The starting design is a nanobody that sits against a largely helical surface of a core-binding (CB) domain-containing protein from Oscillospiraceae.

Target: MEELFKEWLANHTTLSANSVYKYSRAIVSISNDMISEKVLSASLYTITSSGDLTPLIKEIYSNASFMQKDKRGNKMYSNALNHYYDFLKER

Starting design: QVQLQESGGGLVQAGGSLRLSCAVSGIIVSRYNMYWYRQAPGKQRELVAIIIRGGLTVYADSAKGRFTISRDNTKNTVYLQMDNLKPEDTAVYYCNAGVDFDDYWGQGTQVTVSS

A model of the two together, with the target as the first chain:
Amino acid sequence: MEELFKEWLANHTTLSANSVYKYSRAIVSISNDMISEKVLSASLYTITSSGDLTPLIKEIYSNASFMQKDKRGNKMYSNALNHYYDFLKER
Amino acid sequence: QVQLQESGGGLVQAGGSLRLSCAVSGIIVSRYNMYWYRQAPGKQRELVAIIIRGGLTVYADSAKGRFTISRDNTKNTVYLQMDNLKPEDTAVYYCNAGVDFDDYWGQGTQVTVSS
């Protein structure tokens, strides 16, 4: 899914190659943190539908550690989740 | 050019209600996360509510059960309905959008809650 997500970002946005890479890796970083917090059981890249992603996003946003991470990252992680949602919805 | 303009602030008695509006131009609000922040005198700006692309809503603990964020896609406008207002809700309220690495803020609207 990561390679498909990068390809989709490159083709459907005006993001630079560096930003595409950062967003694709942000999904890994979110996944690892949320697995450690026991919010997730597996990487978000195992989620292949926007309908399955939606309840997980709500749980992630309810996690204080994620919100602190996202604040420090100037919304990079929340923006990555928004892009991943769009990818799943529009593929 | 992205512009955010808040309105609807004012003076209200404790227990009362206000609805804040954020009129947005230059982006489509349904495609981005939209935020309400507030800043009381001498305090750091704090998050109040988020409406995420797809319509999910997230609230700070201070806002849960009393405030409701919503949007009207036909008017490209975001709202904050504030009920059961308390003096500690007194602050300047800011509308905000993060568009990738760009961060856009409105000018703010004053809410003052008297006892």

All structures and binding effects described here are inferred by computation, not observed. Numbering is sequential along each chain and follows no antibody scheme.

The binder's CDR1 touches target Tyr61 and Lys75, while CDR2 rests on Tyr61 and extends to Asn82 and Asp86. CDR3 lies against target Tyr23 and also reaches Lys75. Each design is compared with its parent, the best design so far.

## Design 1: N96Q

Binder Asn96, in CDR3, hydrogen-bonds to target Lys75. The N96Q variant is predicted to engage the target less strongly than the parent. Glutamine keeps the bond, and the lysine gains another from binder Tyr37 but loses its salt bridge to binder Asp103. The longer amide may disturb this network.

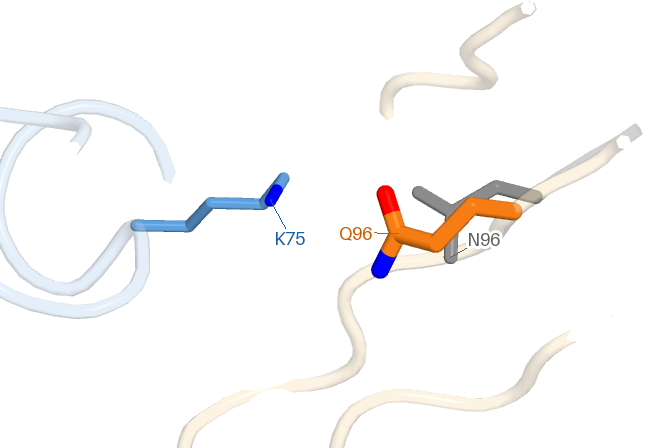
N96Q beside target Lys75, with the old side chain gray, the new one orange and target residues blue. These views use one predicted model apiece and draw its polar contacts as dashes; the text follows the consensus of the predictions, so the two can differ.

## Design 2: I52V

Binder Ile52, in CDR2, rests against target Tyr61. When I52V is introduced, modelled binding improves. Valine keeps that contact, and binder Phe101 gains one with target Lys22. The smaller branched side chain may let the surfaces settle together. I52V is carried forward.

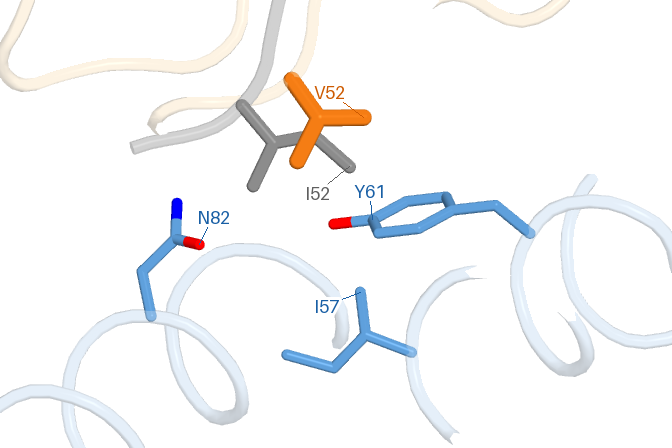
I52V with target Ile57, Tyr61 and Asn82.

## Design 3: D103I

Binder Asp103, in CDR3, touches target Asn74 and forms a salt bridge with Lys75. Relative to the parent, D103I is expected to bind about the same. Isoleucine lies against both residues, and new hydrogen bonds join binder Tyr37 to target Lys75 and the binder's Gly98 backbone to target Asn79. These may offset the lost ion pair. Asp103 stays.

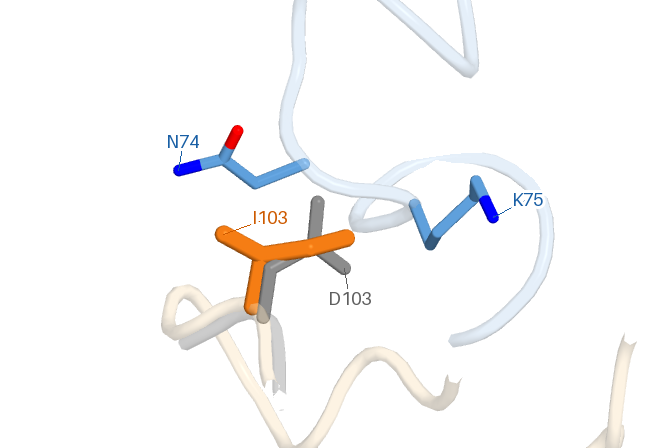
D103I with target Asn74 and Lys75.

## Design 4: F101Y

Binder Phe101, in CDR3, nestles among target Ser19, Lys22, Tyr23 and Met76, its backbone hydrogen-bonded to Asn74. With F101Y, predicted binding goes down. Tyrosine contacts only target Leu15 and Ser19, suggesting that the added hydroxyl does not fit the original arrangement.

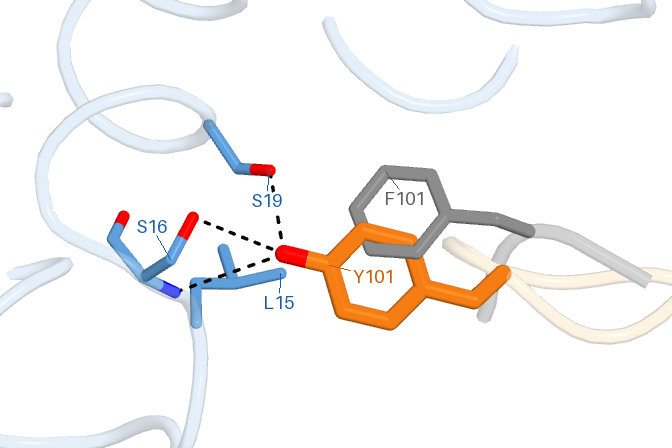
F101Y with target Leu15, Ser16 and Ser19, the old binder laid onto the new pose.

## Design 5: F101K

F101K replaces the same binder ring, beside target Lys22 and Tyr23, with a flexible cation. Under this substitution, computed affinity moves sharply downward. No reliable binding arrangement emerges, so repulsion from target Lys22 and lost ring packing are only plausible explanations.

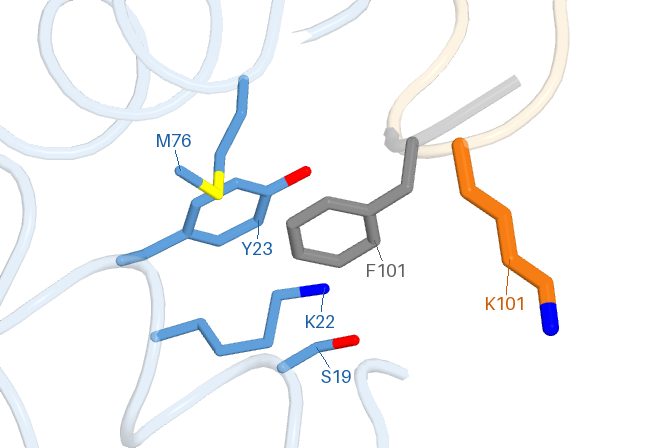
F101K with target Ser19, Lys22, Tyr23 and Met76.

## Design 6: Y35L

Binder Tyr35, in CDR1, lies against target Lys75. Carrying Y35L, the binder is expected to attach less firmly. Leucine still touches the lysine, and binder Leu47 and Ile50 gain contacts with target Met67 and Tyr61, respectively. An aromatic face probably suits the lysine better than an aliphatic branch does.

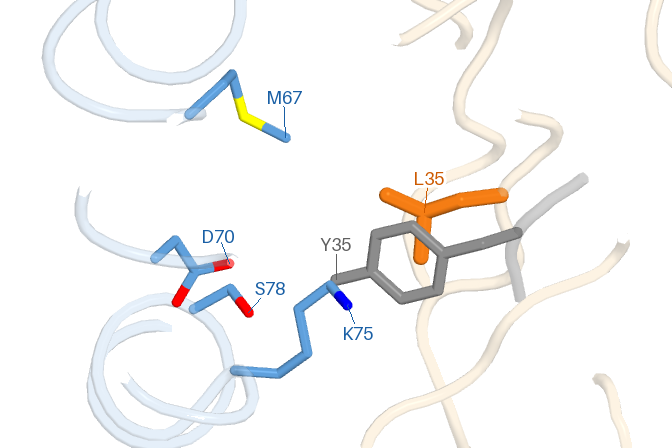
Y35L with target Met67, Asp70, Lys75 and Ser78.

## Design 7: F101W

F101W enlarges the binder ring that meets target Ser19, Lys22, Tyr23 and Met76. The variant is predicted to engage the target about as strongly as the parent. Tryptophan preserves this packing and hydrogen-bonds to Ser19, so the site appears to accommodate the indole without rewarding it. Phe101 stays.

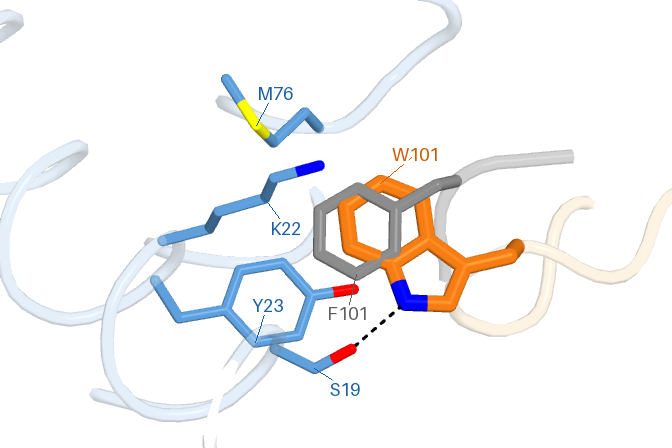
F101W with target Ser19, Lys22, Tyr23 and Met76.

## Design 8: N96E

N96E puts an acid where binder Asn96 hydrogen-bonds to target Lys75. When it is introduced, modelled binding weakens. Glutamate both touches the lysine and forms a salt bridge with it. Since glutamine also fares worse, extra length may be the difficulty, even with a complementary charge.

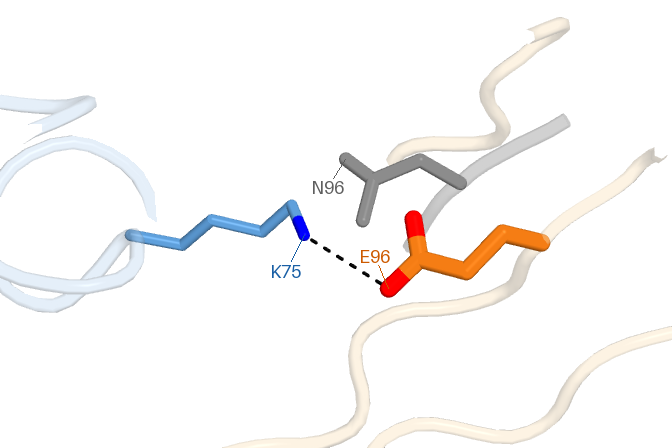
N96E with target Lys75.

## Design 9: F101G

F101G removes the binder side chain that rests on target Tyr23 and its neighbours. Relative to the parent, this design is expected to bind far worse. Glycine only grazes target Tyr23, Asn74 and Asn79, and binder Asp100 loses its backbone hydrogen bond to Asn79. Lost packing and a looser loop probably both contribute.

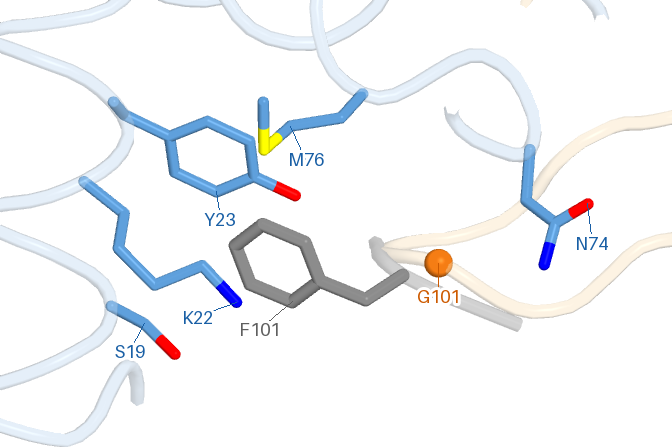
F101G with target Ser19, Lys22, Tyr23, Asn74 and Met76.

## Design 10: F101V

F101V trades the binder ring spanning target Ser19, Lys22, Tyr23 and Met76 for a short branch. Predicted binding goes down steeply. Valine makes only glancing contact with Tyr23, suggesting that hydrophobicity without reach is insufficient.

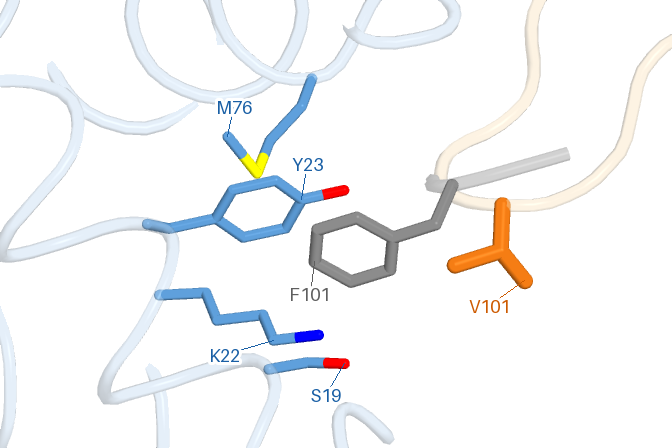
F101V with target Ser19, Lys22, Tyr23 and Met76.

## Design 11: R53N

Binder Arg53, in CDR2, touches target Asn82, hydrogen-bonds to its backbone and forms a salt bridge with Asp86. Under R53N, computed affinity moves upward. Asparagine keeps the Asn82 contacts and replaces the salt bridge with hydrogen bonds to Asn82 and Asp86.

Elsewhere, binder Arg31 pairs with target Glu90, and binder Ile50 and Leu56 meet target Tyr61 and Ile57, respectively, while binder Phe101 leaves target Lys22. The compact amide may allow CDR2 to sit closer. R53N joins I52V in the parent.

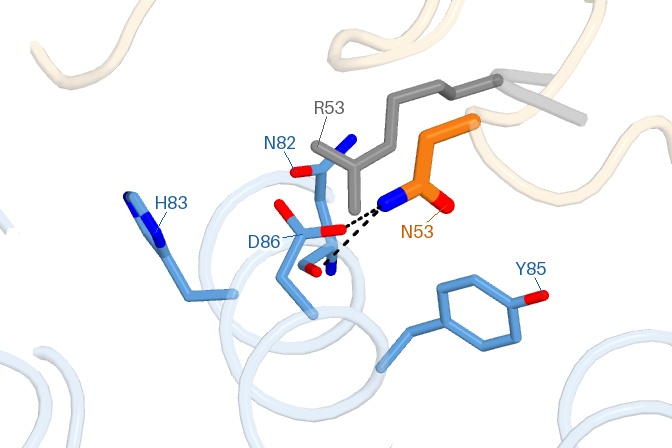
R53N with target Asn82, His83, Tyr85 and Asp86.

## Design 12: N33D

Binder Asn33, in CDR1, hydrogen-bonds to target Tyr61 and Asn82. Carrying N33D, the binder is expected to attach far less firmly. The variant cannot be placed on the target with confidence. Aspartate has nearly the same shape, so losing the amide donor or burying a charge may be responsible.

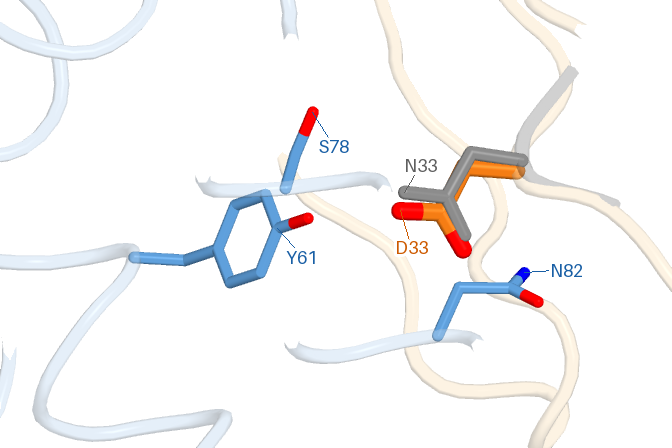
N33D with target Tyr61, Ser78 and Asn82, the variant laid onto the parent's pose.

## Design 13: G54T

Binder Gly54, in CDR2, scarcely reaches target Tyr85. The G54T variant is predicted to engage the target more strongly than the parent. Threonine now presses against that ring, probably filling empty space, although binder Ile50 loses contact with target Tyr61. G54T is carried forward.

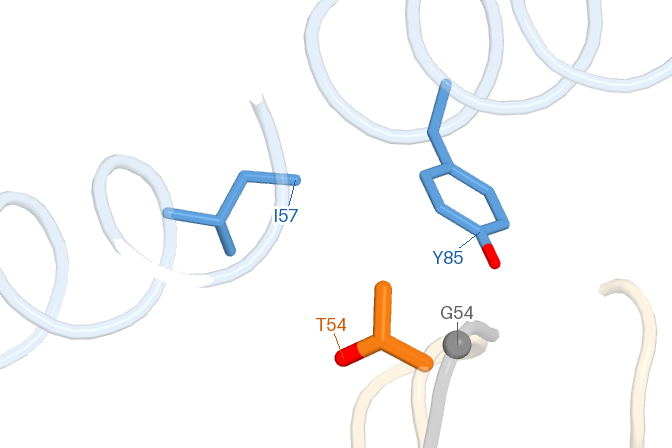
G54T with target Ile57 and Tyr85.

## Design 14: F101D

In the current parent, binder Phe101 contacts target Ser19, Tyr23 and Met76. When F101D is introduced, modelled binding is essentially unchanged. Aspartate hydrogen-bonds to target Ser19 and forms a salt bridge with Lys22, while binder Asp100 loses its hydrogen bond to target Tyr23. Polar contacts apparently compensate for the ring. The parent keeps Phe101.

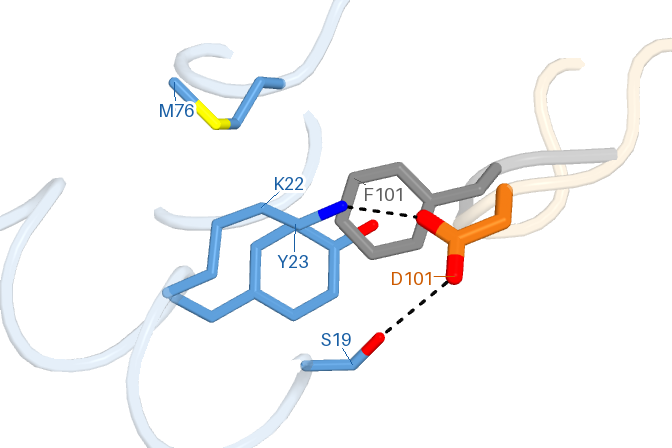
F101D with target Ser19, Lys22, Tyr23 and Met76.

## Design 15: D100W

Binder Asp100, in CDR3, touches target Leu15 and Tyr23 and hydrogen-bonds to Tyr23, His83 and, through its own backbone, Asn79. Relative to the parent, D100W is expected to bind worse. Tryptophan spreads further, reaching target Leu9 and Thr13, but bonds only through its backbone, to Tyr23 and Asn79. The carboxylate's hydrogen bonds seem worth more than the added surface.

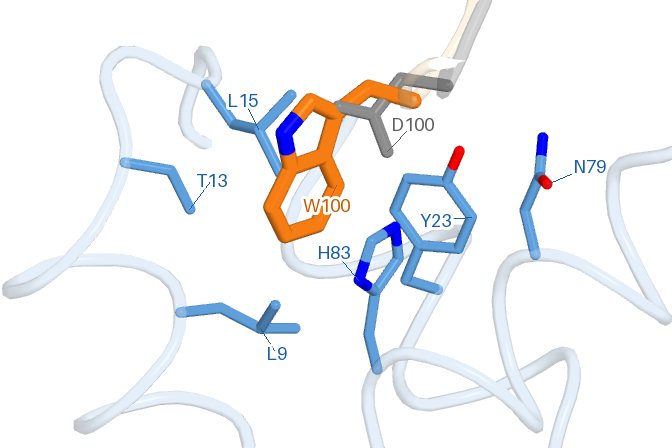
D100W with target Leu9, Thr13, Leu15, Tyr23, Asn79 and His83.

## Design 16: I28T

Binder Ile28, in CDR1, has no lasting contact with the target. With I28T, predicted binding stays about level. Threonine makes none either, which probably explains the indifference, although binder Arg31 gains a salt bridge to target Asp86. Ile28 stays.

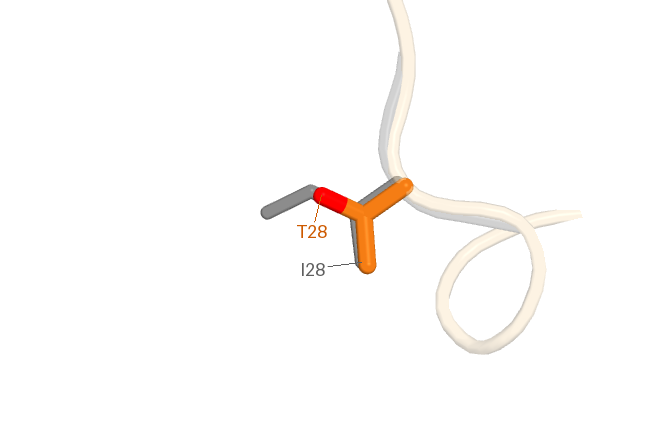
I28T, with no target residue close enough to be drawn.

## Design 17: Y32H

Binder Tyr32, in CDR1, just brushes target Asn82. Under Y32H, computed affinity hardly moves. Histidine's contact is equally marginal, suggesting that neither ring contributes much directly. Tyr32 stays.

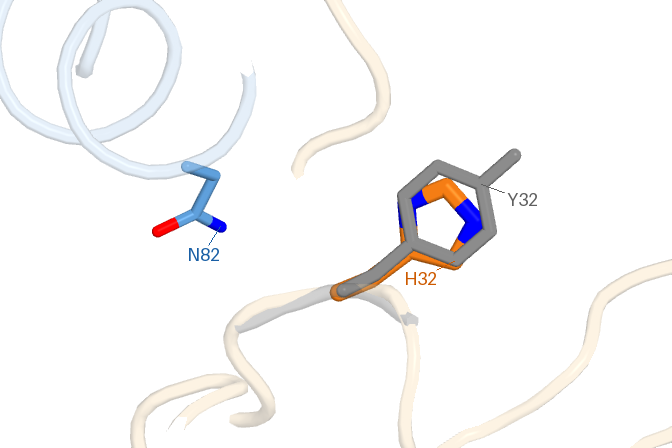
Y32H with target Asn82.

## The resulting binder

The best design is Design 13, which carries I52V/R53N/G54T. It is predicted to bind far better than the starting design, and its interface is modelled with confidence.

Final design: QVQLQESGGGLVQAGGSLRLSCAVSGIIVSRYNMYWYRQAPGKQRELVAIIVNTGLTVYADSAKGRFTISRDNTKNTVYLQMDNLKPEDTAVYYCNAGVDFDDYWGQGTQVTVSS

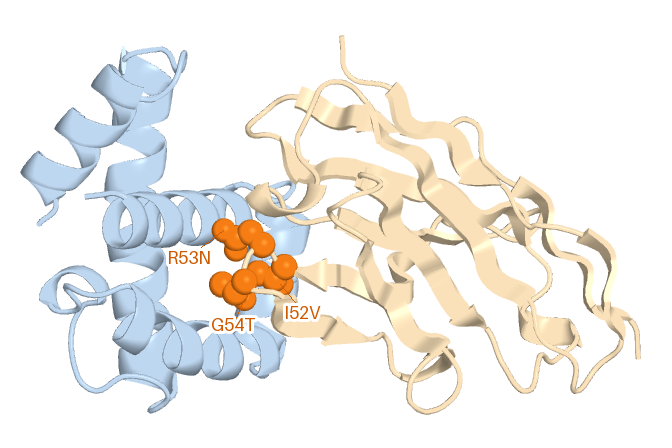
The final complex, with the target pale blue, the binder pale orange and the I52V/R53N/G54T side chains as orange spheres.

## What this target wants

The predictions favor a close-fitting CDR2 with compact side chains: valine at binder position 52 against target Tyr61, asparagine at 53 bonded to Asn82, and threonine at 54 against Tyr85. Binder Leu56 and Val58, which are untested, add to the packing around Tyr61.

They also favor keeping the polar anchors: binder Asn33 for target Tyr61 and Asn82, binder Asn96 for target Lys75, and binder Asp100 for target Tyr23 and His83. Beside target Lys75, binder position 35 prefers tyrosine to leucine, whereas 103 accepts aspartate or isoleucine. Binder position 101 needs a side chain that engages the patch around target Ser19, Lys22 and Tyr23, either by packing, as phenylalanine and tryptophan do, or by polar pairing, as aspartate does in a later parent. Peripheral binder positions 28 and 32 tolerate the substitutions tried.

In the binder, the predictions most strongly disfavor aspartate at 33 and lysine, glycine or valine at 101. They also count against tyrosine at 101, longer side chains at 96 and tryptophan at 100. An added salt bridge or a broader contact does not by itself improve predicted binding.